The target is a DUF192 domain-containing protein from Stenotrophomonas.

Target sequence: MQRLALYRQGHCLLADVGHARRWHQRARGLLLRAPLQPGQGLLIEPCASVHTCFMGYALDLVFLDRAQRVLGWRENLPPWRAAGLRGAHATLELPAGSLIGLGLQIGQALHWQPSPPAPSTDATDMETP

Starting binder sequence: NKVEEETVTVEIDLNLVGDKYVAALIALDGFTMTIELDDGEIVEVKIELVKADEKNKIYTLKFSYEDKNGDIKIFLMTIRLVDLNQ

Folding the sequences together gives this model.
Amino acid sequence: MQRLALYRQGHCLLADVGHARRWHQRARGLLLRAPLQPGQGLLIEPCASVHTCFMGYALDLVFLDRAQRVLGWRENLPPWRAAGLRGAHATLELPAGSLIGLGLQIGQALHWQPSPPAPSTDATDMETP
Amino acid sequence: NKVEEETVTVEIDLNLVGDKYVAALIALDGFTMTIELDDGEIVEVKIELVKADEKNKIYTLKFSYEDKNGDIKIFLMTIRLVDLNQ
């Protein structure tokens, strides 16, 4: 799974975002995943809706269009719920409470860059759960 | 008809997910969802619990779909729940 960093106007907001694009990464990310840790996220693309049917924890969500502009968000979506936004192309999942610090605005363009590789002791640490 | 299969094994810390995670794994048996592929094709992904070893905390989920050409894609995920609090 590719790792991304989220930028807004040159500022790094999140350093460790998984980019779920393959069909099984997206299916797994929508239904069955280990809890995201602080500073982590999961960008599911394409994705316009999310389920929490199998998890014991809440999520913050950001809905993005094809130009990576913020269409809306949902804070603290509890377990056993779904949320989506018509017209969304991608959904960013974050630990609950993450949106408080991000200061997002509707229509704001977000910029993704490849995450810097971890300081190399060996190139074998490429897979995360 | 082609069949493509990919497998992964993951260890998940029981202390992070709790007991409700096992109930969720079991509840996913027979669940379906739609996924849009990169070419715009919409497919129905089926999820099946194909192994449940409750004593060893090992569970295998099969994700699969059939595309418009009749080709079958399979992803097997084996989850080992471990107590990493040592």

All structures and effects on binding described here come from computation, and none has been measured.

## Arginine at position 24

Could p.Ala24Arg weaken the interaction with the target? Ala24, in the binder's first helix, rests against the target's Phe54. We compare each design with the reference, the best so far, which for now is the starting binder.

Unlikely; predicted binding stays similar, and the change is set aside. Arg24 keeps Phe54, reaches the target's Met55 and forms a hydrogen bond to the Phe54 backbone. The binder's Phe31 also picks up the target's His51, but its Val17 and Ile35 lose the target's Pro35 and Arg26, respectively. Gains and losses may cancel.

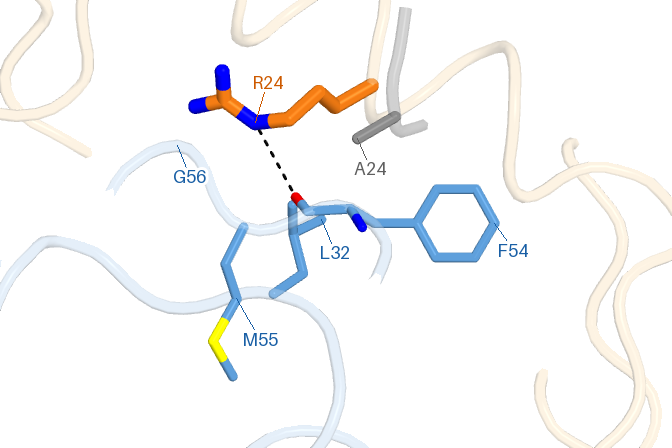
The p.Ala24Arg change beside the target's Leu32, Phe54, Met55 and Gly56, with the old side chain gray, the new one orange and target residues blue. Throughout, dashed lines are the polar contacts of just the one model drawn; the text counts only contacts that most of the models share.

## Methionine at position 61

How does p.Leu61Met compare with the reference? Leu61, in the binder's fourth strand, only grazes the target's Leu32.

It probably matches the reference, which stays in place. Met61 makes no lasting contact with the target, so exchanging one hydrophobic side chain for another here seems to matter little.

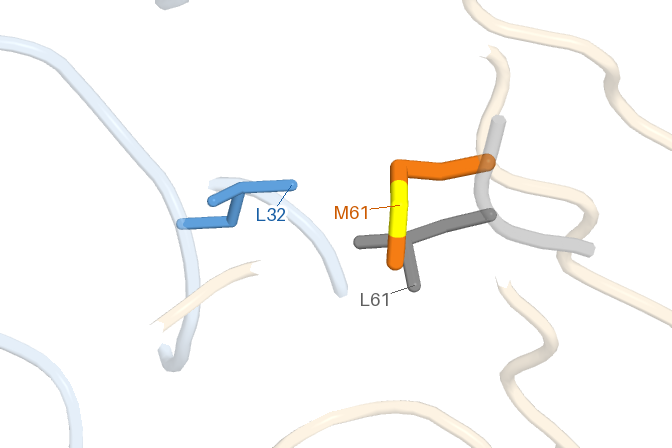
The p.Leu61Met change with the target's Leu32.

## Arginine at position 73

With p.Lys73Arg, does the binder become less sticky? Lys73, in its fifth strand, lies against the target's Trp23.

No, it is predicted to be about equally sticky, and we keep the reference. Arg73 still meets Trp23, although the binder's Ile35 loses the target's Arg26. Lysine and arginine both offer a long chain with a positive tip, and either can plausibly lie along an aromatic ring.

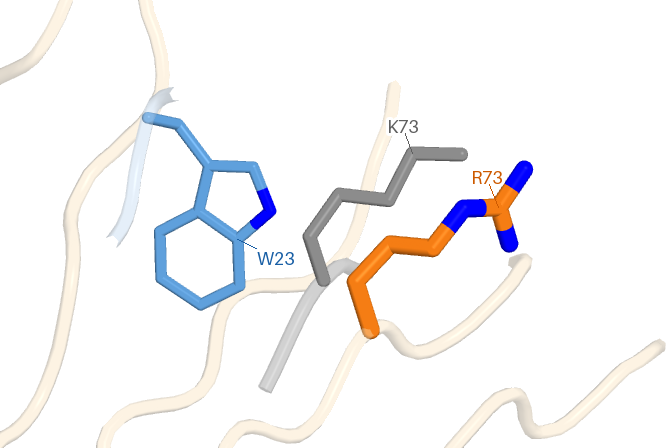
The p.Lys73Arg change with the target's Trp23.

## Loop positions 16 and 17

What happens to affinity when p.Leu16Phe/p.Val17Gln is introduced? In this binder loop, Leu16 brushes the target's Pro35 and Gln37, while Val17 sits against Pro35.

Predicted affinity holds steady, and neither change is kept. Phe16 finds no consistent partner, and Gln17 stays on Pro35, now joined by the binder's Ile12. The salt bridge to the target's Arg22 passes from the binder's Glu6 to Glu4, and its Lys73 leaves the target's Trp23. These peripheral contacts appear able to rearrange at little net cost.

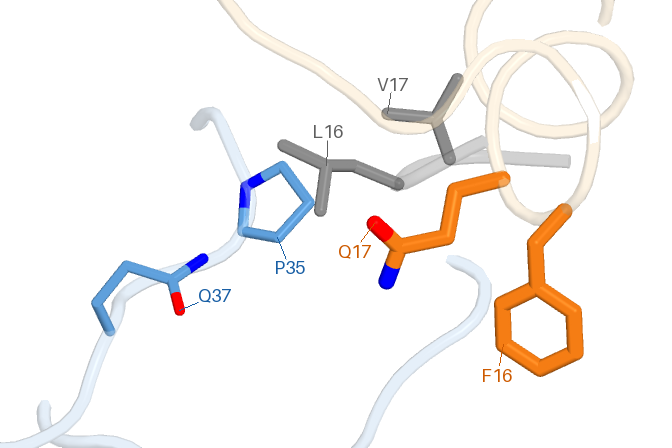
The p.Leu16Phe/p.Val17Gln changes with the target's Pro35 and Gln37.

## Positions 31 and 65

Suppose we need a binder at least as good as the reference. Does p.Phe31Ile/p.Tyr65Val clear that bar? The binder's Phe31, in the second strand, contacts the target's Leu31, and its Tyr65, in the fourth, contacts the target's Trp23.

No, it is predicted to fall short. The binder cannot be placed on the target with confidence, so we have no new contacts to read. Two aromatic rings give way to smaller, branched side chains, which may leave gaps, but we cannot divide the blame between them.

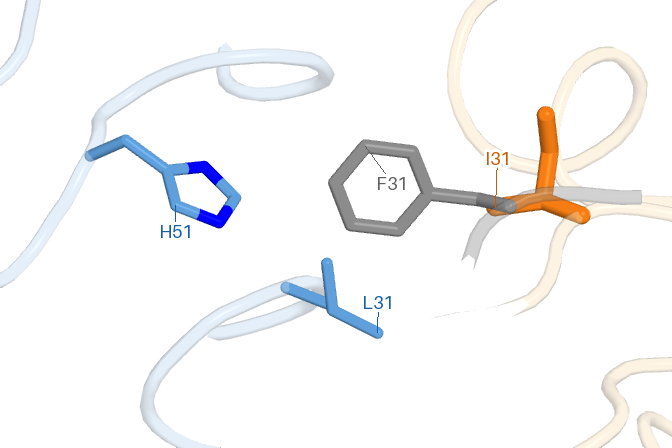
The p.Phe31Ile change with the target's Leu31 and His51.

## Leucine at position 31

Before p.Phe31Leu goes on an order sheet, does it hurt binding? This time the binder's Phe31, which leans on the target's Leu31, changes alone.

Yes, predicted binding suffers badly, and no reliable arrangement of the complex emerges. Leucine is hydrophobic too, so that property alone seems insufficient. The position probably needs the breadth and flatness of a ring.

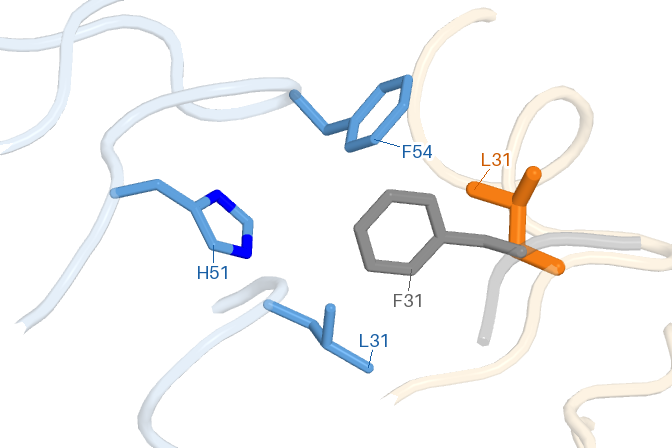
The p.Phe31Leu change with the target's Leu31, His51 and Phe54.

## Tryptophan at position 25

Could p.Leu25Trp weaken the interaction? Leu25 extends from the binder's first helix to the target's Leu32.

Yes, it likely weakens it, and the modelled placement becomes uncertain. Tryptophan offers more hydrophobic surface, but that helps only where there is room. Its rigid double ring may crowd a spot that leucine already fills.

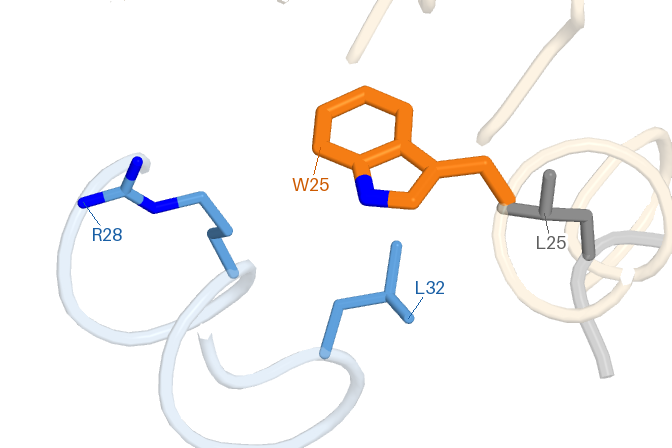
The p.Leu25Trp change with the target's Arg28 and Leu32.

## Phenylalanine at position 21

How does p.Tyr21Phe measure up to the reference? Tyr21, in the same binder helix, also presses on the target's Leu32.

It probably underperforms by a wide margin, and it yields no trustworthy binding geometry. Only a hydroxyl group has gone, and the reference's contact with Leu32 does not by itself explain so large a loss. The hydroxyl may make a polar interaction that helps seat the helix.

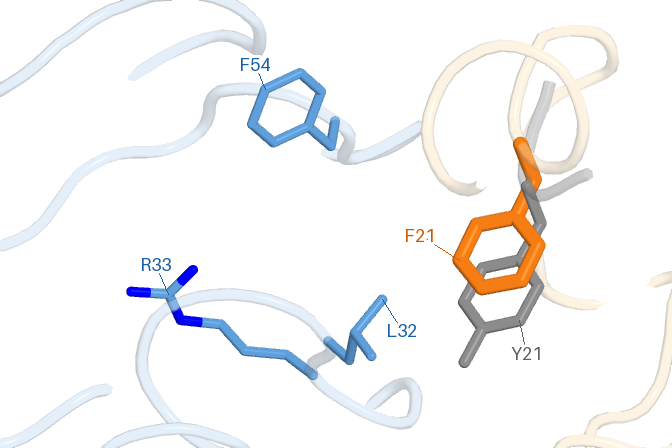
The p.Tyr21Phe change with the target's Leu32, Arg33 and Phe54.

## Proline at position 24

Does p.Ala24Pro make the binder less sticky? We return to the helical Ala24, which touches the target's Phe54.

Yes, it is expected to be less sticky, and where it would sit is unclear. Since the much larger arginine is tolerated here, size is an unlikely cause. Proline lacks a backbone amide hydrogen and restricts the chain, so it may distort the helix.

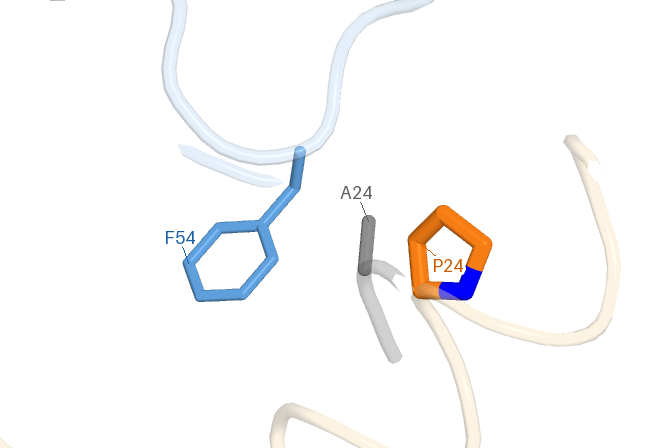
The p.Ala24Pro change with the target's Phe54.

## Arginine at position 63

What does p.Phe63Arg do to affinity? Phe63, in the binder's fourth strand, nestles against the target's Trp23 and Ala27.

Predicted affinity falls sharply, with no dependable model of the complex. The change presumably buries a charge in a nonpolar contact, and the target's nearby Arg28 could add repulsion.

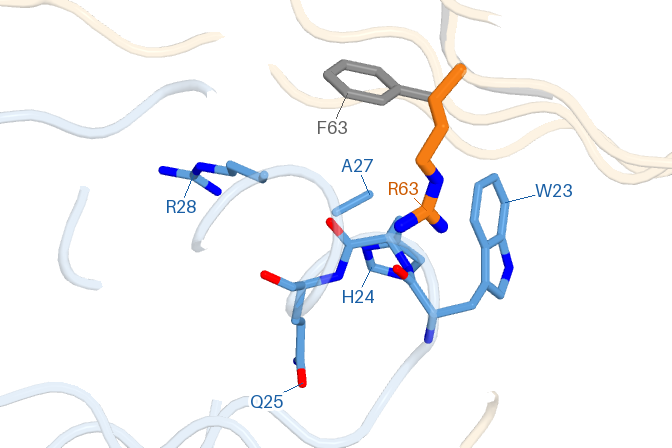
The p.Phe63Arg variant laid onto the earlier design's pose, with the target's Trp23, His24, Gln25, Ala27 and Arg28.

## Leucine at position 75

Is p.Phe75Leu at least as good as the reference? Phe75, in the binder's fifth strand, touches the target's Trp23 and His24.

No, the prediction puts it behind and leaves its docking in doubt. Both target partners are aromatic, and leucine probably covers them less well than a flat ring does.

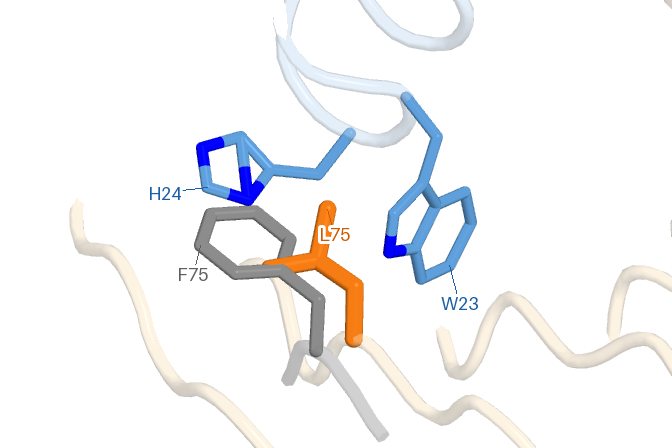
The p.Phe75Leu change with the target's Trp23 and His24.

## Positions 24 and 65

If we order p.Ala24Arg/p.Tyr65Phe, should we expect binding to suffer? The binder's Ala24 meets the target's Phe54, and its Tyr65 meets the target's Trp23.

No, the pair is predicted to help, and this design becomes the reference. Arg24 again contacts the target's Phe54 and Met55, with a hydrogen bond to the Phe54 backbone. Phe65 stays on Trp23, while the binder's Val17 loses the target's Pro35.

Arg24 alone is neutral, so Phe65 seems to make the difference, though we never see it without Arg24. Its contact partner is unchanged; perhaps a ring without a hydroxyl is easier to bury beside Trp23.

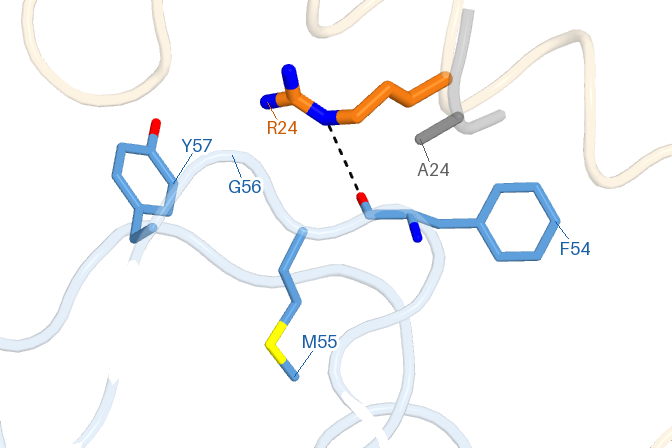
The p.Ala24Arg change with the target's Phe54, Met55, Gly56 and Tyr57.

## Positions 8 and 31

Might p.Val8Glu/p.Phe31Asp weaken the interaction? In the new reference, the binder's Val8, in the first strand, touches the target's Glu127, and its Phe31 lies against the target's Phe54.

Yes, it likely weakens it greatly, and no convincing complex is found. Glu8 could repel Glu127, while Asp31 puts a small, charged group where a ring used to be. The second explanation fits the other losses at position 31, but this design cannot separate the two.

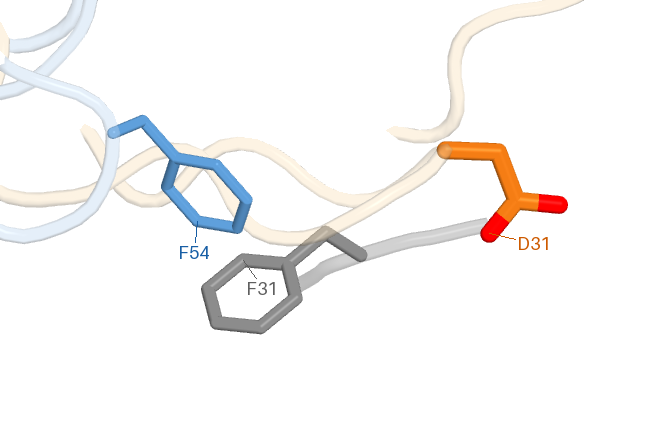
The p.Phe31Asp change, in the variant laid onto the earlier design's pose, with the target's Phe54.

## Position 75 in the new background

How does p.Phe75Leu fare against the reference that carries Arg24 and Phe65? The binder's Phe75 still contacts the target's Trp23 and His24.

It probably underperforms here too. This time we can read the contacts: Leu75 keeps both partners, and the binder's Asp38 gains a salt bridge to the target's Arg26. Those contacts do not explain the decline. Leucine may touch the same residues while fitting them less closely.

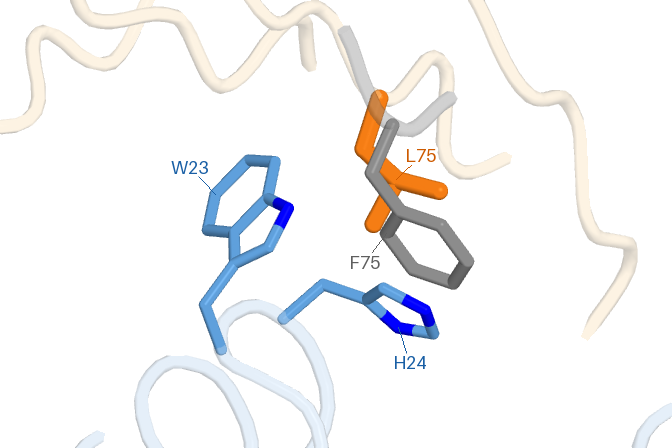
The p.Phe75Leu change with the target's Trp23 and His24.

## Positions 36 and 37

Is the binder less sticky with p.Glu36Phe/p.Leu37Asp? In its second strand, Glu36 makes a backbone hydrogen bond to the target's Arg26, and Leu37 lightly touches the target's Trp23 and Arg26.

Yes, it is predicted to be far less sticky, and its position on the target is unresolved. A backbone bond need not depend on the side chain, so the cause may lie elsewhere. Phe36 removes a negative charge near Arg26, and aspartate at 37 is poorly suited to a strand. Either or both could be responsible.

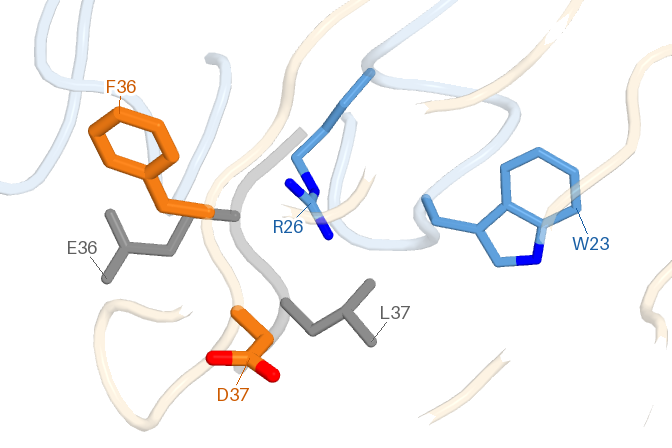
The p.Glu36Phe/p.Leu37Asp variant laid onto the earlier design's pose, with the target's Trp23 and Arg26.

## Isoleucine at position 33

What becomes of affinity with p.Met33Ile? Met33, in the binder's second strand, spans the target's Ala27, Leu30 and Leu31.

Predicted affinity rises substantially, and this design becomes the reference. Ile33 retains only Ala27. Elsewhere, the binder's Val8, Leu16 and Val45 gain the target's Thr128, Ala34 and Ala27, respectively, while its Arg24, Leu28 and Phe63 lose the target's Met55, Leu31 and Ala27.

These exchanges do not obviously account for the gain. Isoleucine favors strands and is less flexible than methionine, so it may steady the sheet and let the surfaces settle into a better fit.

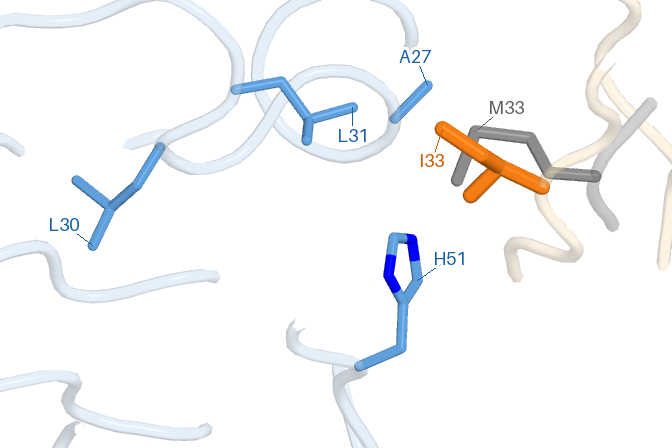
The p.Met33Ile change with the target's Ala27, Leu30, Leu31 and His51.

## What the target wants

The best design overall carries p.Ala24Arg/p.Met33Ile/p.Tyr65Phe. It is predicted to bind far better than the starting binder, and its interface is modelled with confidence.

Final binder sequence: NKVEEETVTVEIDLNLVGDKYVARLIALDGFTITIELDDGEIVEVKIELVKADEKNKIYTLKFSFEDKNGDIKIFLMTIRLVDLNQ

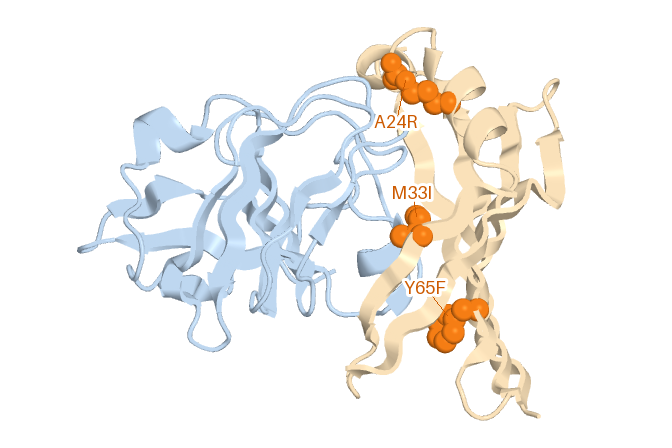
The whole final complex, with the target pale blue, the binder pale orange and the side chains that differ from the start as orange spheres.

The predictions favor a largely hydrophobic sheet against the target helix bearing Trp23, His24 and Ala27. The binder's Phe63, Phe65 and Phe75 gather around Trp23, supported by Ile35, Val45 and a long side chain at 73, where lysine or arginine serves. At binder position 33, facing the target's Ala27, isoleucine is strongly preferred to methionine.

They also favor a close fit around the target's Leu32 and Phe54. The binder's Tyr21, Leu25, Leu28 and Ile79 surround Leu32, and Tyr21 now forms a hydrogen bond to its backbone, which may explain the value of the hydroxyl. Binder position 31 appears to need its ring, which ends up against the target's His51, Cys53 and Phe54. Position 24, also beside Phe54, accepts alanine or arginine.

On the polar side, the binder's Glu6 pairs with the target's Arg22, while its Asp38 and the backbone of Glu36 engage the target's Arg26. Binder positions 16, 17 and 61 tolerate the changes tried.

The predictions argue against shrinking the binder's rings at 31 and 75, removing the hydroxyl at 21, or placing proline at 24, tryptophan at 25 or arginine at 63. They also disfavor the pairs p.Val8Glu/p.Phe31Asp and p.Glu36Phe/p.Leu37Asp, and lean toward compact, well-fitted hydrophobic side chains with the charges kept at the rim.